Substitutions in a nanobody against a fibronectin type-III domain-containing protein

Our target is a fibronectin type-III domain-containing protein from Flavobacteriaceae.

Here is the target sequence: MKIFKNKFNFLLFSLLLGFVLNSCSSDDDGSIANQAPNNFNVVDVANDADLQLQLSWETATDPEGDAISYQVYLDTQNPPQMAIANNLNATTYSIQTDLQPETTYYWMVIAKDANGNTTQSNIDTFTTRELTTGETLIGKWYFESQAGSPPLSECKKNAFINFTDDFFFQLSNYDEDINGDCTLLNSLNGTYQVIDRFQFEISVNGNTEVWNIQTISSTELVVNYNGIIITFIKEE

And here is the starting nanobody, numbered sequentially along the chain: QVQLVESGGGLVQAGGSLRLSCAASGFTFSPALMAWYRQAPGKEREWVAAIIVDTGETKYADSVKGRFTISRDNAKNTVYLQMNSLKPEDTAVYYCYVYSFLDYWGQGTQVTVSA

The predicted pose of the binder on its target:
Amino acid sequence: MKIFKNKFNFLLFSLLLGFVLNSCSSDDDGSIANQAPNNFNVVDVANDADLQLQLSWETATDPEGDAISYQVYLDTQNPPQMAIANNLNATTYSIQTDLQPETTYYWMVIAKDANGNTTQSNIDTFTTRELTTGETLIGKWYFESQAGSPPLSECKKNAFINFTDDFFFQLSNYDEDINGDCTLLNSLNGTYQVIDRFQFEISVNGNTEVWNIQTISSTELVVNYNGIIITFIKEE
Amino acid sequence: QVQLVESGGGLVQAGGSLRLSCAASGFTFSPALMAWYRQAPGKEREWVAAIIVDTGETKYADSVKGRFTISRDNAKNTVYLQMNSLKPEDTAVYYCYVYSFLDYWGQGTQVTVSA
Repeated sequence: MKIFKNKFNFLLFSLLLGFVLNSCSSDDDGSIANQAPNNFNVVDVANDADLQLQLSWETATDPEGDAISYQVYLDTQNPPQMAIANNLNATTYSIQTDLQPETTYYWMVIAKDANGNTTQSNIDTFTTRELTTGETLIGKWYFESQAGSPPLSECKKNAFINFTDDFFFQLSNYDEDINGDCTLLNSLNGTYQVIDRFQFEISVNGNTEVWNIQTISSTELVVNYNGIIITFIKEE
Repeated sequence: QVQLVESGGGLVQAGGSLRLSCAASGFTFSPALMAWYRQAPGKEREWVAAIIVDTGETKYADSVKGRFTISRDNAKNTVYLQMNSLKPEDTAVYYCYVYSFLDYWGQGTQVTVSA
């Protein structure tokens, strides 16, 4: 494109007036588009990505030196349609909410100059990691069953363990009183630590116990407690 | 391991008394409720008395109310059943029961009340 402009300008310069001879058409390529920001790329996010990310991209430059602002798009569609940040002056953006685990995302950045011209980056894709055992464990779990025992009463199923994101736990026990009313019998408080994907440790009043996870999902926890299989259901 | 050890059963004449004990140990979680159940030959196991550990509140089956008293030694995790004015129909195997996250049962102790 510039080569044709140089050839055309070179001819005009030879005529000493310079301004009149620039009227000749050269190509259909649309030389006015040179006011948009220069092409730029985002920094690739590796797969197995964390759920809390800082996105980053190359600085887009304006051919005329105008200030550049950025808009960030991220969602599960390709191309991404959800704007998650607008009018940024920086080339980084920290995602404000946790991403979904085991989810494929697409993202891109739009650079905009002061005149409203835009340039889109490449589209990047990444898949987030699964939740860790510790992350999956966080929340309230209702006692559902004990293998080899009769079905639990609906009252006893109000019993729960609760694991907080700051490593505390609560155990609350329920049963019916003499009138048949479902009653909280006690609450026990302590701390916990995840040892690995198969074990966690609880501490109550200086006493420590290791629990063995048989299976865990977003809805169900099965533990082997001294040879007894116990099933919990996660609160929604 | 959790262990429940019952004692104090035996043979007694009608109108007599016995005191059952259950020593509970090996809990990571403090018991929420401790109780006694009984089972006579050919009958279903039935609830007799319970104590709520945190409040000390006690409850009794109608068939034993006024005659039996459940109590607990908090320091030792031991539950007692004082059985007074015993009747032949009180003859059964008596089971200690502890609720602490799980249901725990003792092996049982025989009580026989002769006419």

Every structure and outcome here comes from prediction, and none from measurement.

We begin by making Ala32Thr in the binder's CDR1, and the predicted outcome is a large decline in binding. In the starting design, our template for now, Ala32 rests against the target's Asn173 and Leu185. The mutant cannot be placed reliably, so we have no new contacts to read, but a branched, polar threonine may simply not fit where the methyl group sits.

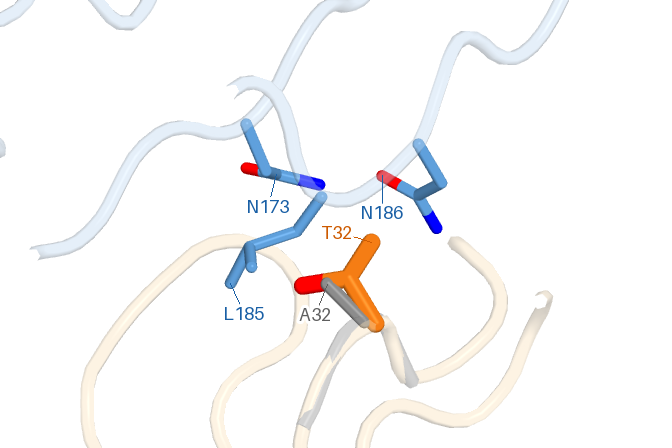
Ala32Thr laid onto the template's pose, with the old side chain gray, the new one orange, and target residues Asn173, Leu185 and Asn186 blue. Each close-up shows one of several predicted models, with close polar atoms joined by dashes; only those that persist from model to model count as bonds in the text.

The model suggests that Thr28Asn/Leu33Ile, also in CDR1, leaves affinity far lower than before. In the template, Thr28 hydrogen-bonds to the target's Glu209, and Leu33 leans on the target's Leu185. The mutant has no dependable pose. Both substitutions look mild, yet both change where the side chain branches, and either could upset the fit.

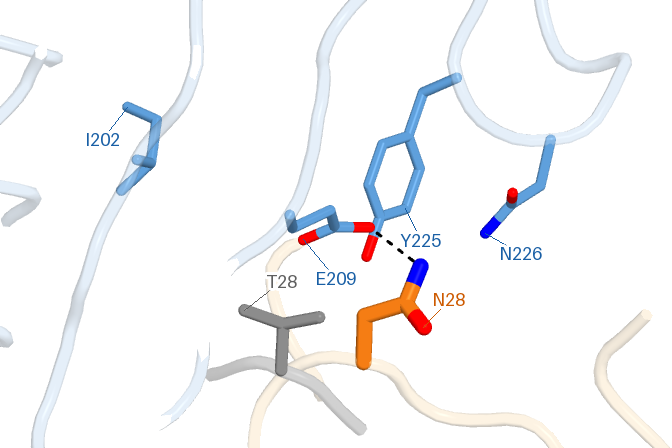
Thr28Asn, with target residues Ile202, Glu209, Tyr225 and Asn226.

With Thr28Tyr/Pro31Leu in place, predicted binding falls. We have put a large ring where threonine meets the target's Glu209, and removed a proline that only grazes the target's Asn186. Proline restricts the backbone, so it could matter for the shape of CDR1 even with so little contact. The mutant's placement is uncertain, however, and we cannot separate the two effects.

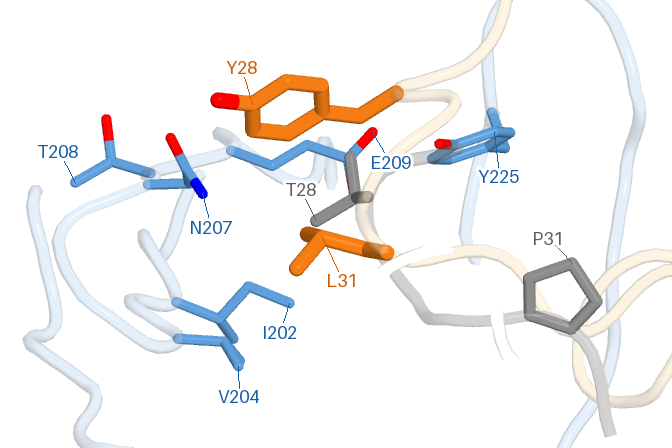
Thr28Tyr/Pro31Leu, with target residues including Ile202, Val204, Asn207 and Glu209.

In the Thr28Lys/Tyr99Phe mutant, the binder's computed hold on the target is much weaker. Tyr99, in CDR3, lies against the target's Asn173 and Leu185 and hydrogen-bonds to the backbone of its Tyr174. Phenylalanine keeps the ring but lacks the hydroxyl. You might expect Lys28 to compensate by pairing with the target's Glu209, but no trustworthy pose emerges to show that, and either substitution could be responsible.

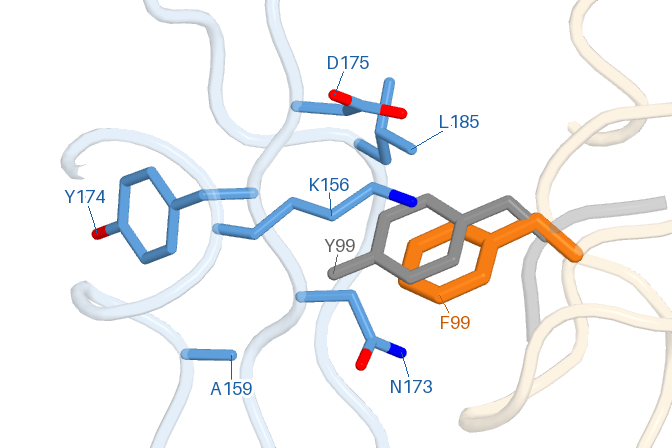
Tyr99Phe, with target residues including Lys156, Asn173, Tyr174 and Leu185.

Basically, Asp54Glu/Asp103Asn pushes predicted binding downward. Asp54, in CDR2, hardly reaches the target's Leu185 and Asn186, whereas Asp103, in CDR3, forms a salt bridge with the target's Lys156. Losing that charge is the tempting explanation, but with two substitutions and no settled pose it remains a guess. Our template is still the starting design.

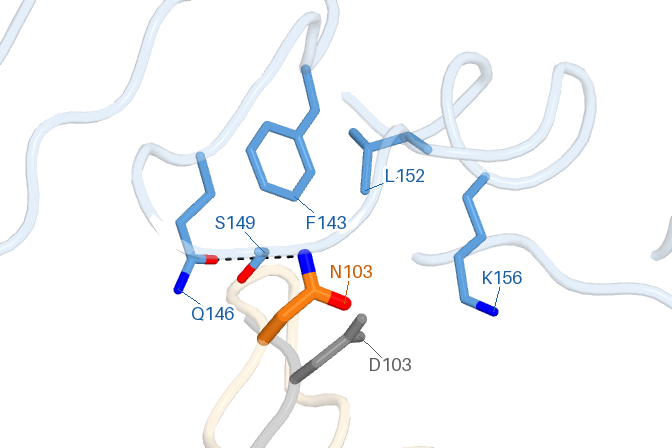
Asp103Asn, with target residues including Gln146, Ser149, Leu152 and Lys156.

In simulations of the complex, the Phe29Leu/Thr58Leu mutant is predicted to bind more favorably than the template. Phe29, in CDR1, sits in a hydrophobic patch made of the target's Phe169, Leu171, Leu188, Ile202, Val204 and Trp211. The smaller leucine keeps steady contact only with Leu188. The binder's Thr28 also loses its hydrogen bond to the target's Glu209 and picks up contact with Asn207, while position 58, in CDR2, has no steady contact before or after. These contacts do not readily explain the gain. We carry both substitutions forward.

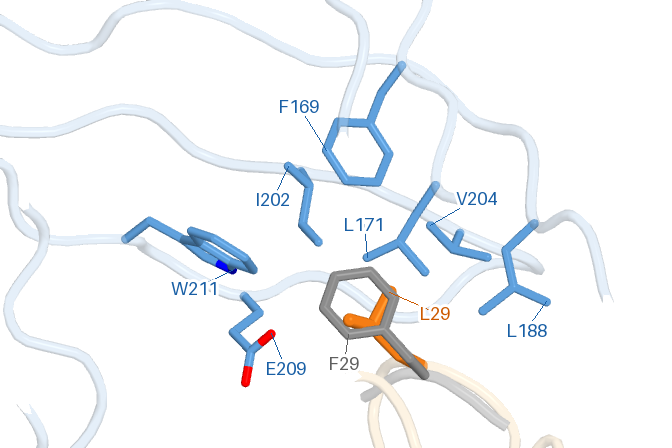
Phe29Leu, with target residues including Phe169, Leu171, Leu188, Ile202 and Trp211.

Now we make Asp103Gln/Tyr104Leu in CDR3, and the predicted outcome is an improvement. Gln103 gives up the salt bridge, but it lies along the target's Leu152 and Lys156, and its backbone hydrogen-bonds to the target's Gln146. So a negative charge here is dispensable, at least in this setting, which weakens our earlier guess. Position 104 goes from brushing the target's Tyr225 to brushing its Ile228. Elsewhere, the binder's Val2 and Gly26 gain contacts, while its Tyr97 loses a hydrogen bond to Lys156. We cannot credit either substitution alone, and both join the template.

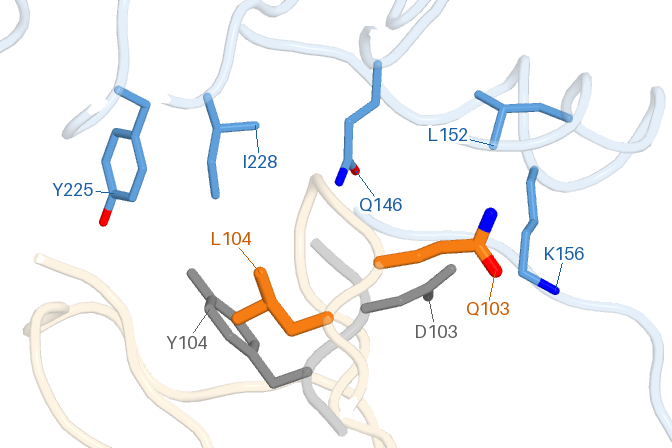
Asp103Gln/Tyr104Leu, with target residues Gln146, Leu152, Lys156, Tyr225 and Ile228.

The model suggests that Phe101Tyr leaves affinity far lower than before. Phe101, in CDR3, nestles against the target's Leu171, Trp211, Tyr225 and Ile230, with its backbone hydrogen-bonded to the target's Asn173. In the mutant the whole binder shifts. The ring still touches Leu171 and Trp211, but now meets the target's Leu188, Ile202 and Glu209, and the backbone bond is gone. Plausibly, the added hydroxyl is hard to accommodate in the original, largely nonpolar site.

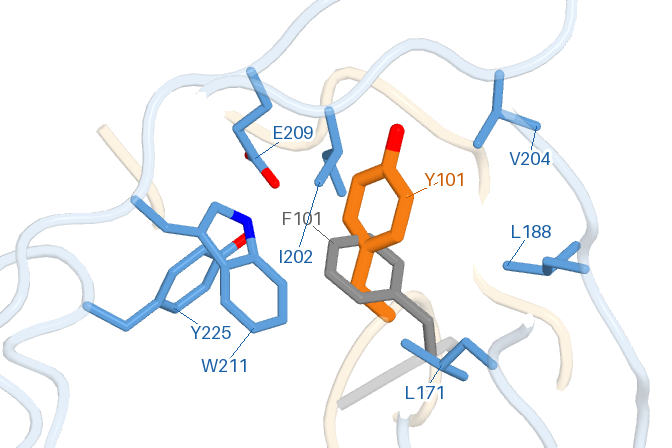
Phe101Tyr, with the template laid onto the mutant's pose and target residues including Leu171, Leu188, Glu209 and Trp211.

With Phe101Gly in place, predicted binding rises. Glycine surrenders all of the ring's packing but keeps the backbone hydrogen bond to the target's Asn173. Meanwhile the binder's Gln1, Thr28 and Leu29 gain contacts with the target's Asn226, Asn207 and Phe169, respectively, although Val2 and Gly26 lose their recent gains. We might infer that the backbone bond matters more than the ring, and that removing bulk lets the loops settle better. Gly101 enters the template.

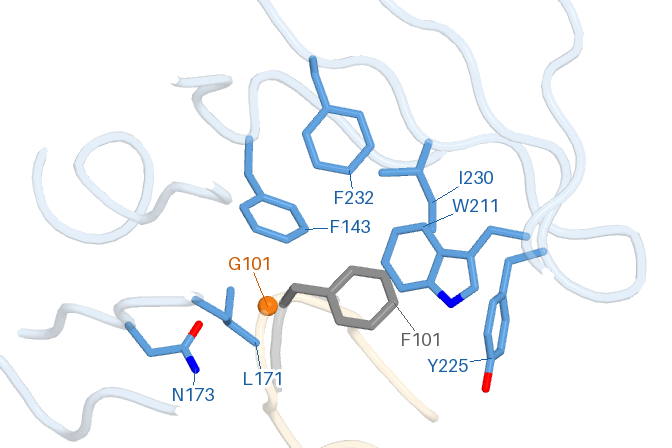
Phe101Gly, with target residues including Leu171, Asn173, Trp211, Tyr225 and Ile230.

In the Thr28Ile/Ser100Ala mutant, the binder's modelled hold is essentially unchanged. Like the threonine, Ile28 touches the target's Ile202, Val204, Asn207 and Glu209, and it adds contact with Thr208 and a backbone hydrogen bond to Glu209. Position 100, in CDR3, stays at the margin of the interface. Other contacts come and go: the binder's Ser30 and Pro31 gain backbone bonds to the target's Asn186, while Gln1 loses its bond to Asn226. The changes may cancel, and we keep the template.

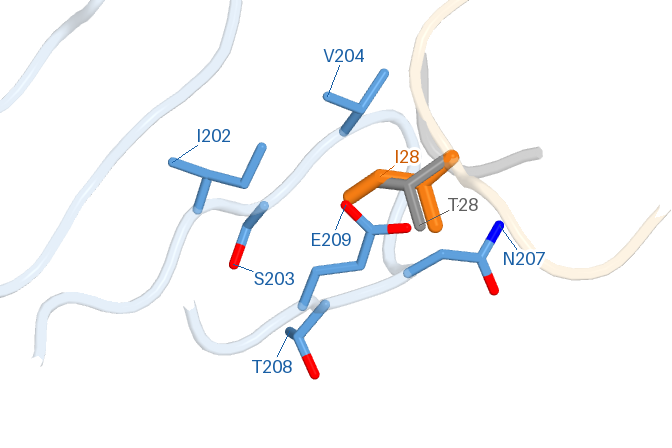
Thr28Ile, with target residues including Ile202, Val204, Asn207, Thr208 and Glu209.

Put simply, Ser30Tyr/Leu102Gly pushes predicted binding sharply downward. In the template, Ser30 of CDR1 touches the target's Leu188, and Leu102 of CDR3 covers the target's Trp211, Tyr225 and Ile230. No convincing placement is found for the mutant. A second consecutive glycine would remove that hydrophobic cover and could leave CDR3 too flexible, though crowding by Tyr30 may also contribute.

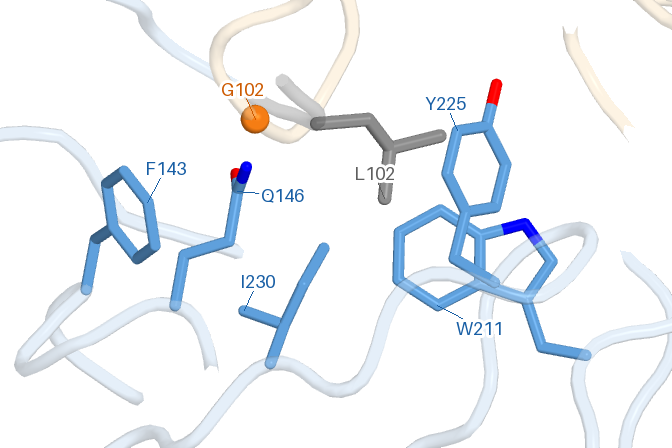
Leu102Gly, with target residues Phe143, Gln146, Trp211, Tyr225 and Ile230.

In simulations, the Leu58Ile mutant is predicted to bind about as favorably as the template. Either side chain only skims the target's Ile178, so it makes sense that the choice matters little. The binder's neighboring Lys59 gains contact with Ile178, to no evident benefit, and we stay with leucine.

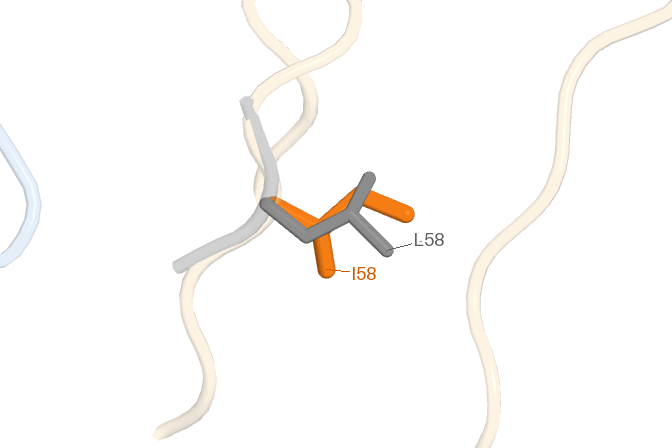
Leu58Ile, with no target residue near enough to be drawn.

We make Glu57Met/Leu102Tyr, and the computed outcome is a decline in binding. Glu57, in CDR2, rests on the target's Ile178 and hydrogen-bonds to its backbone, whereas methionine, lacking the carboxylate, makes no lasting contact. Tyr102 keeps the target's Tyr225 and Ile230 but trades Trp211 for Ile228. The binder's Leu29 also loses touch with the target's Phe169 and Leu171. Any of these losses could contribute, and the template stands.

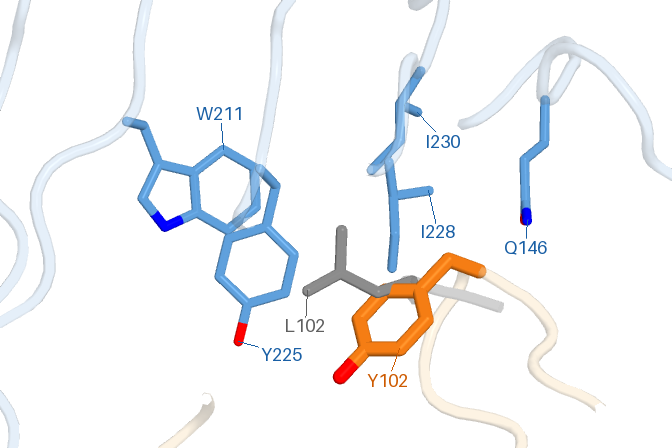
Leu102Tyr, with target residues Gln146, Trp211, Tyr225, Ile228 and Ile230.

The model suggests that Thr28Ser/Gly101Trp leaves affinity lower than before. Trp101 keeps the backbone bond to the target's Asn173 and spreads over its Leu171, Trp211, Tyr225, Ile230 and Phe232. In the binder's CDR1, however, Ser28 holds only the target's Glu209, and Leu29 loses Phe169 and Leu171. The big ring may compete with Leu29 for this surface, or threonine's methyl group may be missed. Either way, more packing at one position need not make a better interface.

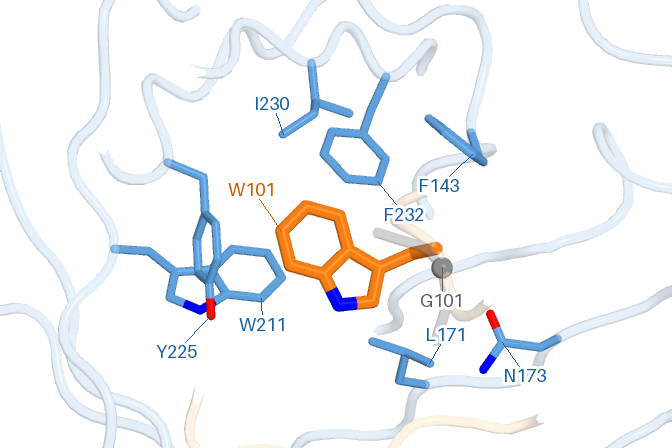
Gly101Trp, with target residues including Leu171, Asn173, Trp211, Ile230 and Phe232.

The best design overall, then, carries Phe29Leu/Thr58Leu/Phe101Gly/Asp103Gln/Tyr104Leu. It is predicted to bind far better than the start, with a confidently modelled interface.

Here is its sequence: QVQLVESGGGLVQAGGSLRLSCAASGFTLSPALMAWYRQAPGKEREWVAAIIVDTGELKYADSVKGRFTISRDNAKNTVYLQMNSLKPEDTAVYYCYVYSGLQLWGQGTQVTVSA

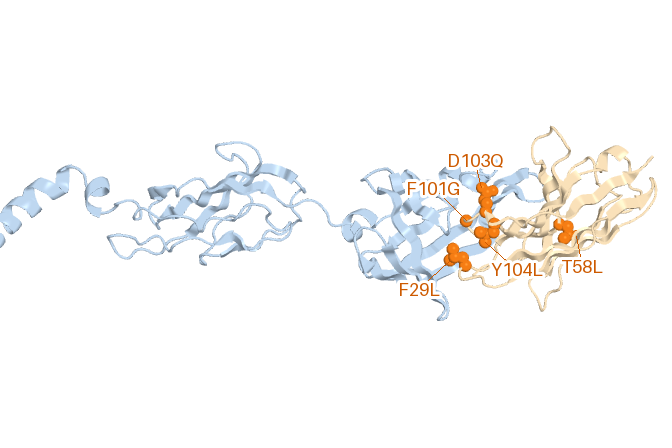
The whole final complex, with the target pale blue, the binder pale orange, and side chains that differ from the start as orange spheres.

So what does this target want from a binder? The predictions favor medium-sized aliphatic side chains on the hydrophobic surface around its Trp211, supplied here by the binder's Leu29 and Leu102. Between those two they favor glycine at 101, with its backbone bonded to the target's Asn173, and this is the only gain traced to a single substitution. At binder position 28, threonine suits the edge of that surface, and isoleucine appears tolerated.

Around the target's Leu185, the favored design keeps a small Ala32 alongside Leu33, Ile52 and Tyr99. Its polar Glu57 and Lys59 hydrogen-bond to the target's backbone at Ile178 and Glu176, and a neutral Gln103 serves beside the target's Gln146 and Leu152. Binder positions 58 and 104 contribute little direct contact.

The clearest things to avoid in the binder are threonine at 32 and tyrosine at 101. More tentatively, because those substitutions come in pairs, the predictions discourage tryptophan at 101, glycine or tyrosine at 102, and removing the polar groups of Glu57 or Tyr99.